Variants of a minibinder against the Smr domain of MutS2

The starting design is an 86-residue minibinder that lays two helices against the Smr domain of endonuclease MutS2 from Ligilactobacillus salivarius. None of these binders was made or assayed, and all structures and effects on binding are predictions.

Target: LDLRGERYENAMVKVDRYIDAAVLAGYNSVTIIHGKGTGALRTGIINYLKQNKAVKNFEFASPNNGGNGATVVYFK

Starting design: GVSRREIEALKREIAALEREQQRMLAKIFAVVAKKSAVEAAGRRGSREGRELEREDERRIYALMRKFQEINRLEDRLDRMKAEFAQ

The predicted pose of the binder on its target:
């Protein structure tokens, strides 16, 4: 899911919908591309993922795959 | 085996770490606000802008590590609760 250029509120709605769809589809993991920018979207996504019960773990992508501009999400 | 006292002690440790994480989030949002002001002023590449970028990076990785620490403790708590219930 690529969220770069999205307004914060719209991006958070898209994240929530994407996570729900991915869980229902049985994915083991997904990647959310949020970028760095000021850090507002990145931090908001991390806080959302921390609170989401379907999420087992998450981490920044490897340096070759976006680094701290992208987050890989692992589901329960 | 695992005692109720041990379970309650771990719960308290997790709660303390979660409070610390909330303070870390607040500091990151403050850095985000400062970065936004620097960018609005056209000073993104200034010394101030570069220092804020480094601070942002340090703080966001620290936050991620704190989340991982809390997650590991929550997993341990779940195992302890299961053992106590046996």
């Amino acid at each position: 899911l690529d969220l770069r250029g999205e307004r914060y509120e719209n991006a958070m709605v898209k994240v929530d919908r994407y996570i729900d769809a991915a869980v229902l589809a049985g994915y083991n993991s997904v990647t959310i591309i949020h970028g760095k920018g000021t850090g507002a979207l990145r931090t908001g996504i991390i806080n959302y993922l921390k609170q989401n019960k379907a999420v087992k773990n998450f981490e920044f992508a490897s340096p070759n795959n976006g680094g701290n501009g992208a987050t890989v999400v692992y589901f329960k | 085996g695992v005692s109720r006292r041990e379970i309650e002690a771990l719960k308290r440790e997790i709660a303390a770490l979660e409070r610390e994480q909330q303070r870390m989030l607040a500091k990151i949002f403050a850095v985000v606000a400062k970065k936004s002001a620097v960018e609005a002023a056209g000073r993104r590449g200034s010394r101030e802008g570069r220092e804020l970028e480094r601070e942002d990076e340090r703080r966001i990785y620290a936050l991620m590590r704190k989340f991982q620490e809390i997650n590991r403790l929550e997993d341990r708590l779940d195992r302890m609760k299961a053992e106590f219930a046996q």

The binder's first helix runs from target Lys50, past Thr43, to the target loop spanning Gly37 to Gly39. Its second helix covers target Arg42, Ile46 and the strand from Lys56 to Phe60. Each variant edits the current lead, initially the starting design.

The first variant changes Leu25 to Ala, Val32 to Met and Gln68 to Glu. Leu25 rests on target Thr43 and Asn47, Val32 covers target Thr38 to Ala40, and Gln68 hydrogen-bonds to the target strand. It underperforms badly in silico, with no reliable pose. Lost leucine packing may contribute, but the edits cannot be separated.

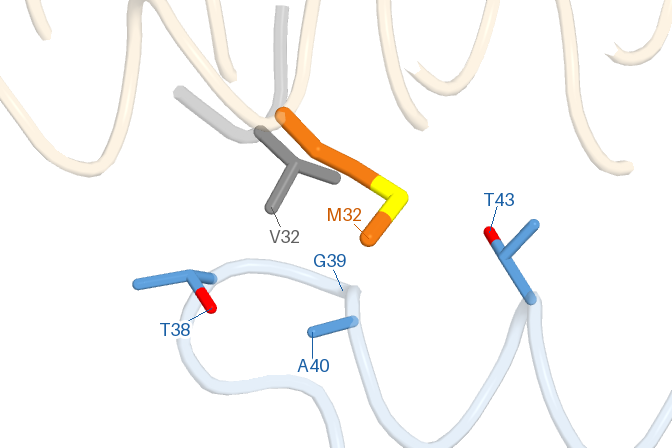
Val32 to Met, with the old side chain gray, the new one orange, and target Thr38, Gly39, Ala40 and Thr43 blue. Throughout, dashed lines are the polar contacts of just the one model drawn; a bond that most other predictions lack is treated as absent in the text.

Gln21 to Met and Lys35 to Gln replace residues that hydrogen-bond to target Lys50 and the target loop backbone, respectively. The pair is expected to hurt. Its placement is uncertain, although methionine could not keep the glutamine's hydrogen bond.

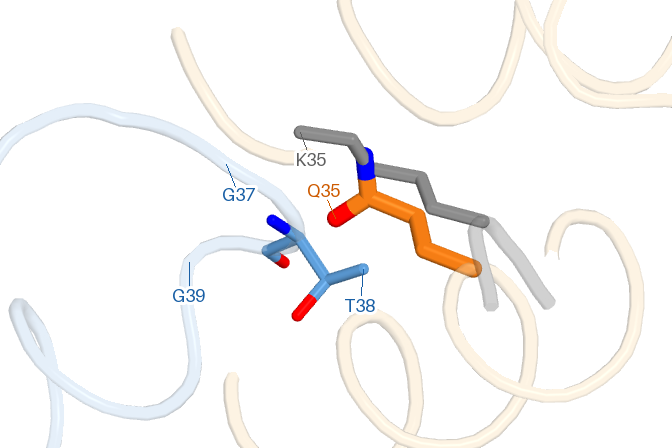
Lys35 to Gln beside target Gly37, Thr38 and Gly39.

Next come Ile28 to Leu, Ile60 to Gln and Gln68 to Thr. Ile28 touches target Thr43, Ile60 sits among target Arg42, Ile46 and Phe60, and Gln68 bonds to the strand. The variant falls far behind in silico and has no dependable pose, perhaps partly because polar glutamine suits the hydrophobic patch poorly.

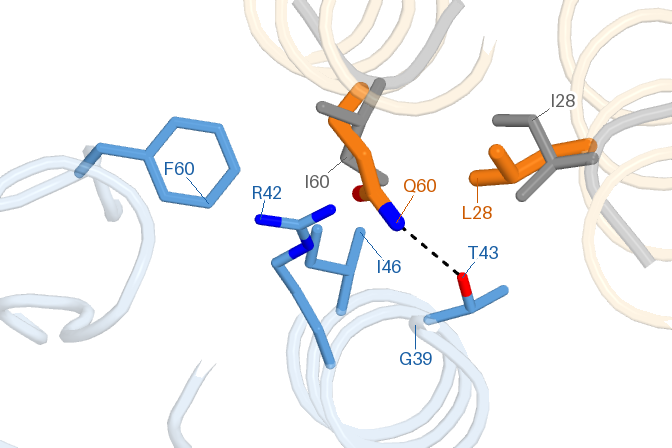
Ile60 to Gln and Ile28 to Leu, with target Arg42, Thr43, Ile46 and Phe60.

Another variant combines Ala9 to Arg, Val32 to Met and Met64 to Glu. Ala9 has no steady partner, Val32 meets the loop, and Met64 lies against target Ile46 and Phe58 to Phe60. These edits are expected to hurt greatly. No clear pose emerges, and burying a charge at binder position 64 is one plausible cost.

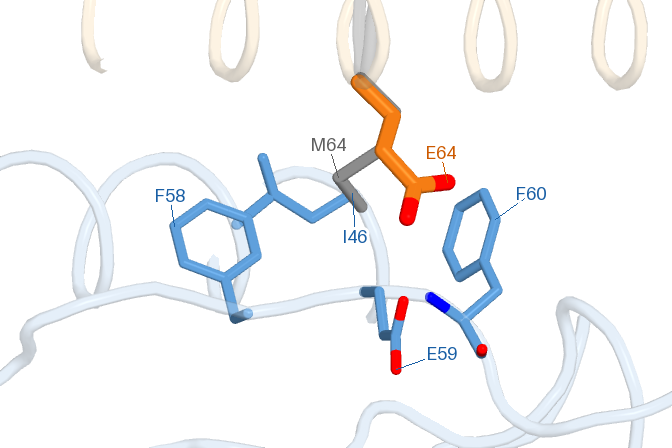
Met64 to Glu, overlaid on the earlier design's pose, with target Ile46, Phe58, Glu59 and Phe60.

Glu39 to Lys alters a residue that grazes target Thr38, while Asp56 to Tyr replaces a salt bridge to target Arg42. This variant strongly outperforms in silico and becomes the current lead. Lys39 remains peripheral, but Tyr56 lies against target Gly39 and Arg42 and hydrogen-bonds to target Arg42, Thr43 and the Gly39 backbone. Binder Glu57 takes over the salt bridge. The contacts suggest that a ring with a polar tip suits this site, though neither edit is tested alone.

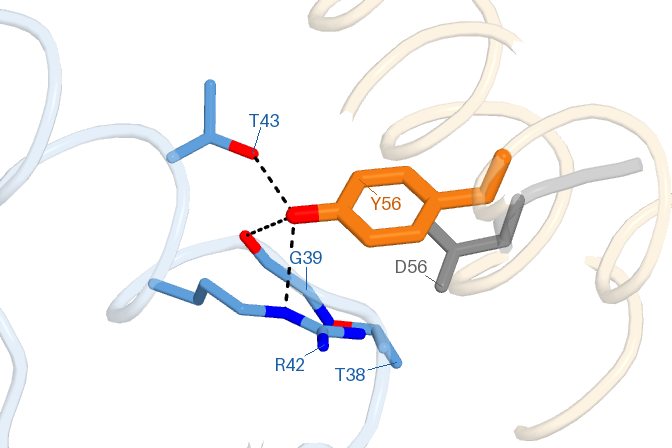
Asp56 to Tyr among target Thr38, Gly39, Arg42 and Thr43.

Tyr56 to Asp removes that ring, and Asn71 to Phe replaces a residue hydrogen-bonded to target Asn57 and the Lys56 backbone. The combination underperforms in silico. Asp56 reclaims target Arg42 from binder Glu57, and Phe71 leans on target Asn57 and Phe58. Losing the tyrosine's network is a likely cost, though Phe71 may share responsibility.

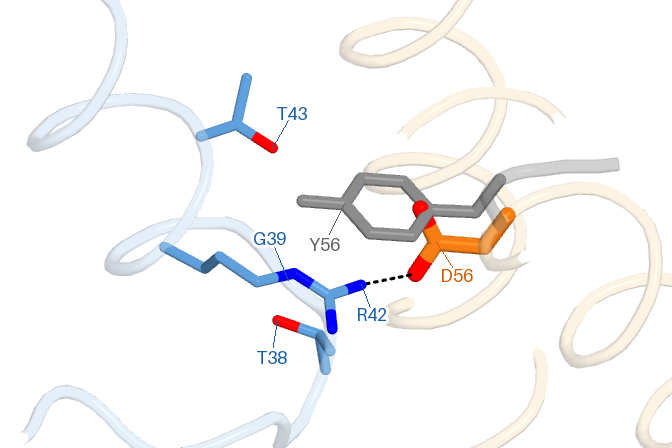
Tyr56 to Asp near target Gly39, Arg42 and Thr43.

Met64 to Asp, Phe67 to Ser and Asn71 to His all replace residues lining the target strand, with Phe67 also reaching target Lys50. A large loss is predicted, and the binder cannot be placed reliably. Two short polar side chains probably cannot cover the surface that methionine and phenylalanine did.

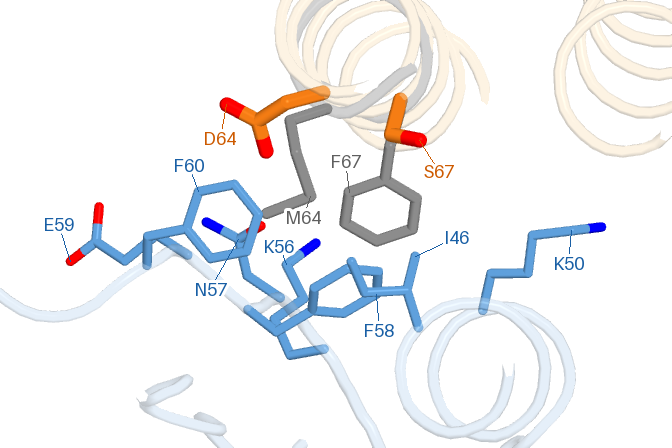
Phe67 to Ser and Met64 to Asp, overlaid on the earlier design's pose, with target Ile46, Lys50 and Lys56 to Phe60.

Gln21 to Arg changes a residue resting on target Lys50, and Asn71 to Phe again replaces hydrogen bonds to the strand. Together they are expected to hurt. Both new side chains touch target Lys50, which gains salt bridges to binder Glu18 and Glu74. Those gains do not explain the result, but arginine's positive charge beside the lysine may count against it.

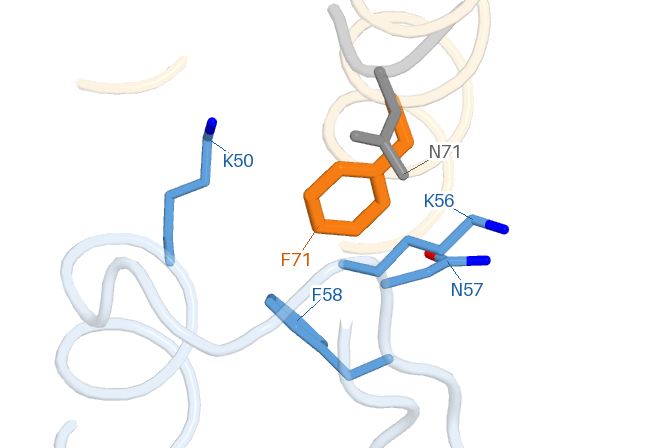
Asn71 to Phe with target Lys50, Lys56, Asn57 and Phe58.

Val32 to Met and Ser36 to Ala accompany Asn71 to Phe in the next variant. Val32 covers the loop, Ser36 brushes target Thr38, and Asn71 bonds to the strand. It underperforms heavily in silico, without a trustworthy pose to explain why. Met32 has now appeared in three poor variants, though never alone.

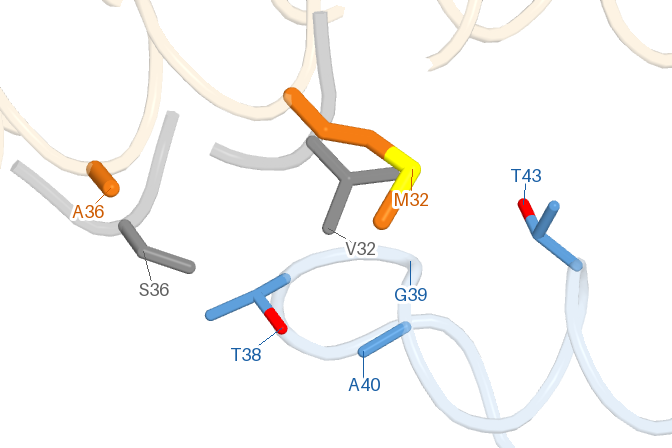
Val32 to Met and Ser36 to Ala beside target Thr38, Gly39, Ala40 and Thr43.

Gln21 to Arg, Gln22 to Asp and Asn71 to Phe are then combined. Gln21 rests on target Lys50, Gln22 only just reaches it, and Asn71 bonds to the strand. The variant outperforms in silico, and all three edits pass into the current lead. Asp22 forms a salt bridge with target Lys50, Arg21 stays near that like charge, and Phe71 covers target Asn57 and Phe58. Because the other two edits underperformed without it, Asp22 makes the difference here, probably by offsetting the clustered positive charge.

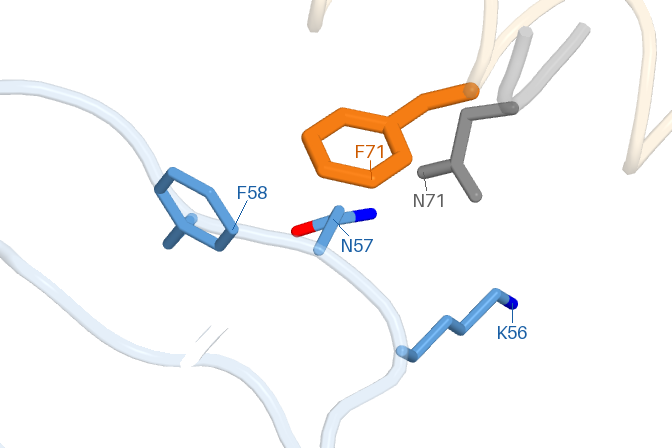
Asn71 to Phe against target Lys56, Asn57 and Phe58.

Leu25 to His and Phe29 to Met replace residues that share target Asn47 and also touch target Lys50 and Thr43, respectively. They are expected to hurt considerably. His25 meets target Thr43 and Asn47, while Met29 keeps only Thr43, suggesting poorer nonpolar coverage of the target helix.

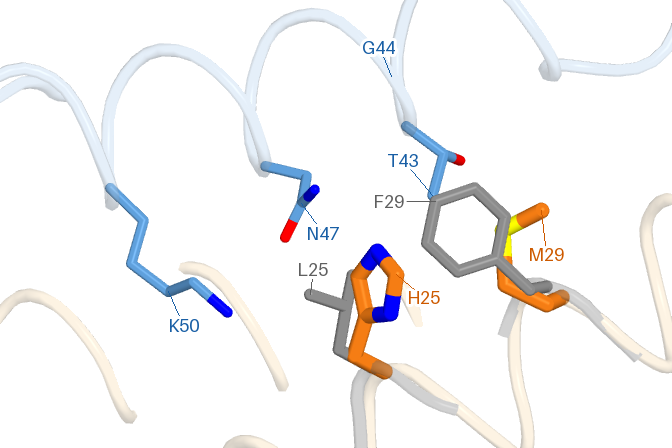
Leu25 to His and Phe29 to Met along target Thr43, Gly44, Asn47 and Lys50.

Ile28 to Val and Val32 to Asn alter the residues over target Thr43 and over target Gly39 and Ala40. In silico, this pair trails the current lead by a wide margin. Val28 still touches target Thr43, and Asn32 hydrogen-bonds to it, which apparently does not repay the lost packing.

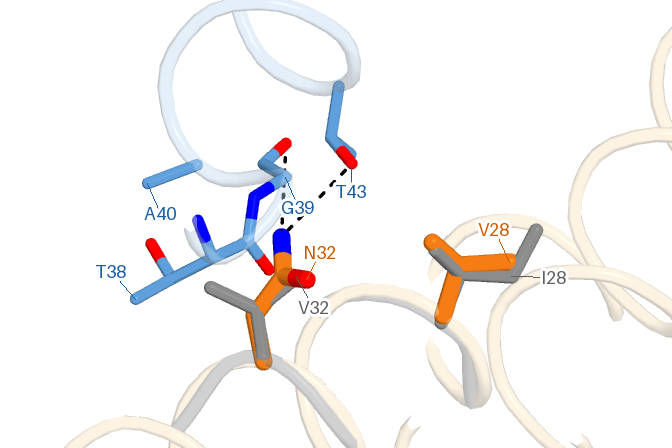
Val32 to Asn and Ile28 to Val near target Gly39, Ala40 and Thr43.

On the second helix, Ile60 to Phe, Tyr61 to Ile and Phe67 to Tyr change residues that between them contact target Ile46, Lys50, Phe58, Phe60 and Asn68. The variant underperforms severely in silico and lacks a credible pose. The replacements remain largely hydrophobic, so shape may matter as much as chemical class.

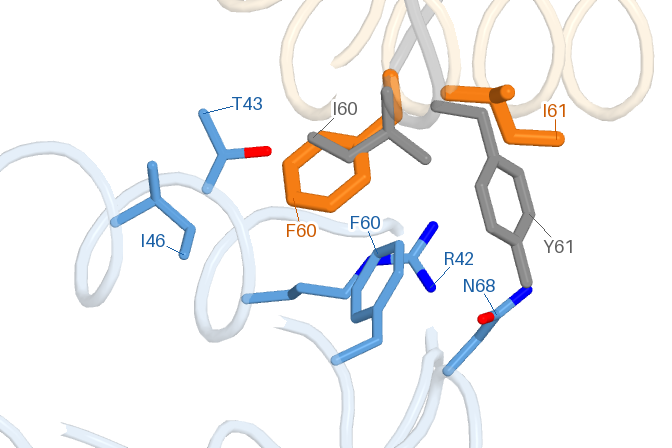
Ile60 to Phe and Tyr61 to Ile, with target Arg42, Ile46, Phe60 and Asn68.

Phe29 to His, Val32 to Trp and Ser36 to His affect contacts running from target Asn47 back to Thr38. The set is expected to hurt sharply. No pose is well defined, and bulky rings may crowd the target loop.

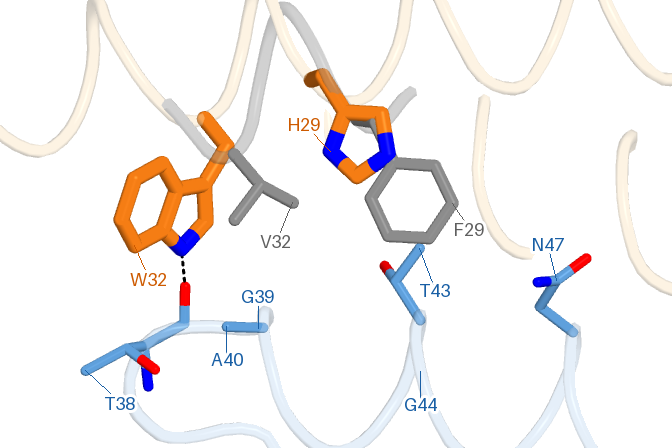
Val32 to Trp and Phe29 to His beside target Thr38 to Ala40, Thr43 and Asn47.

Asp22 to Tyr replaces the salt-bridge partner of target Lys50, and Phe71 to Val replaces the ring on target Asn57 and Phe58. The result is far poorer in silico. Tyr22 finds no steady partner, and Val71 scarcely reaches the strand. Binder Glu18 pairs with the lysine instead, apparently without compensating.

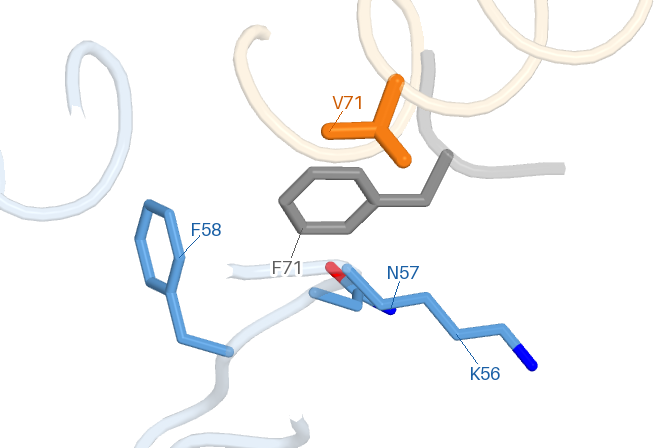
Phe71 to Val with target Lys56, Asn57 and Phe58.

Val32 to Leu enlarges the residue over target Gly39 and Ala40, while Tyr61 to Phe removes a hydroxyl bonded to target Asn68. The variant performs about equally in silico, and the current lead is retained. Leu32 additionally reaches target Thr43, and Phe61 still lies against target Phe60 and Asn68. Unless the edits offset each other, leucine seems tolerated and the hydroxyl dispensable.

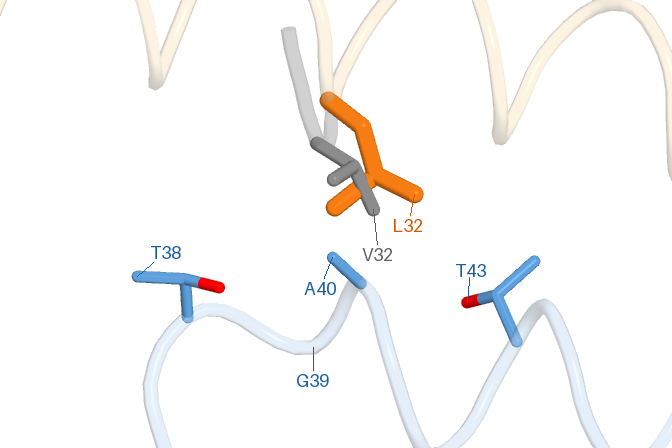
Val32 to Leu among target Thr38, Gly39, Ala40 and Thr43.

The best design overall carries Gln21 to Arg, Gln22 to Asp, Glu39 to Lys, Asp56 to Tyr and Asn71 to Phe. It far outperforms the start in silico and has a confidently modelled interface.

Final design: GVSRREIEALKREIAALERERDRMLAKIFAVVAKKSAVKAAGRRGSREGRELEREYERRIYALMRKFQEIFRLEDRLDRMKAEFAQ

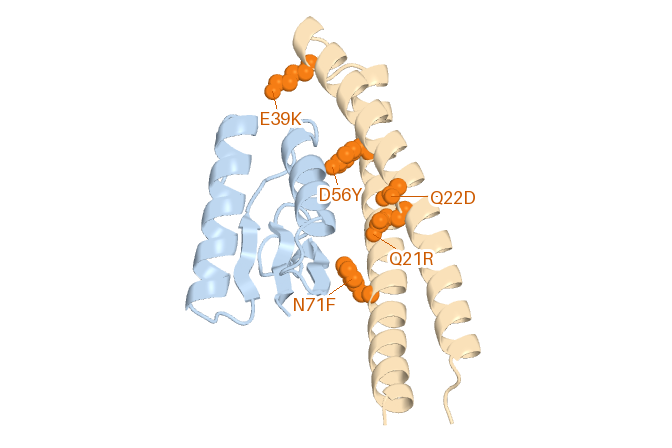
The final complex, with the target pale blue, the binder pale orange and side chains that differ from the start as orange spheres.

The predictions favor a nonpolar core with well-placed polar partners around it. Binder Leu25, Ile28 and Phe29 cover the target helix, while binder Ile60, Met64 and Phe67 cover target Ile46, Phe58 and Phe60. Valine or leucine suits binder position 32, and an aromatic ring suits position 61. The best-isolated gain is binder Asp22 facing target Lys50, seen alongside binder Arg21 and Phe71, neither of which shows an independent benefit. Binder Tyr56 also appears favored, with Glu57 pairing with target Arg42. Although the evidence comes from combined edits, the predictions argue against polar or charged replacements in the core, shrinking its side chains, and methionine or tryptophan beside the target loop.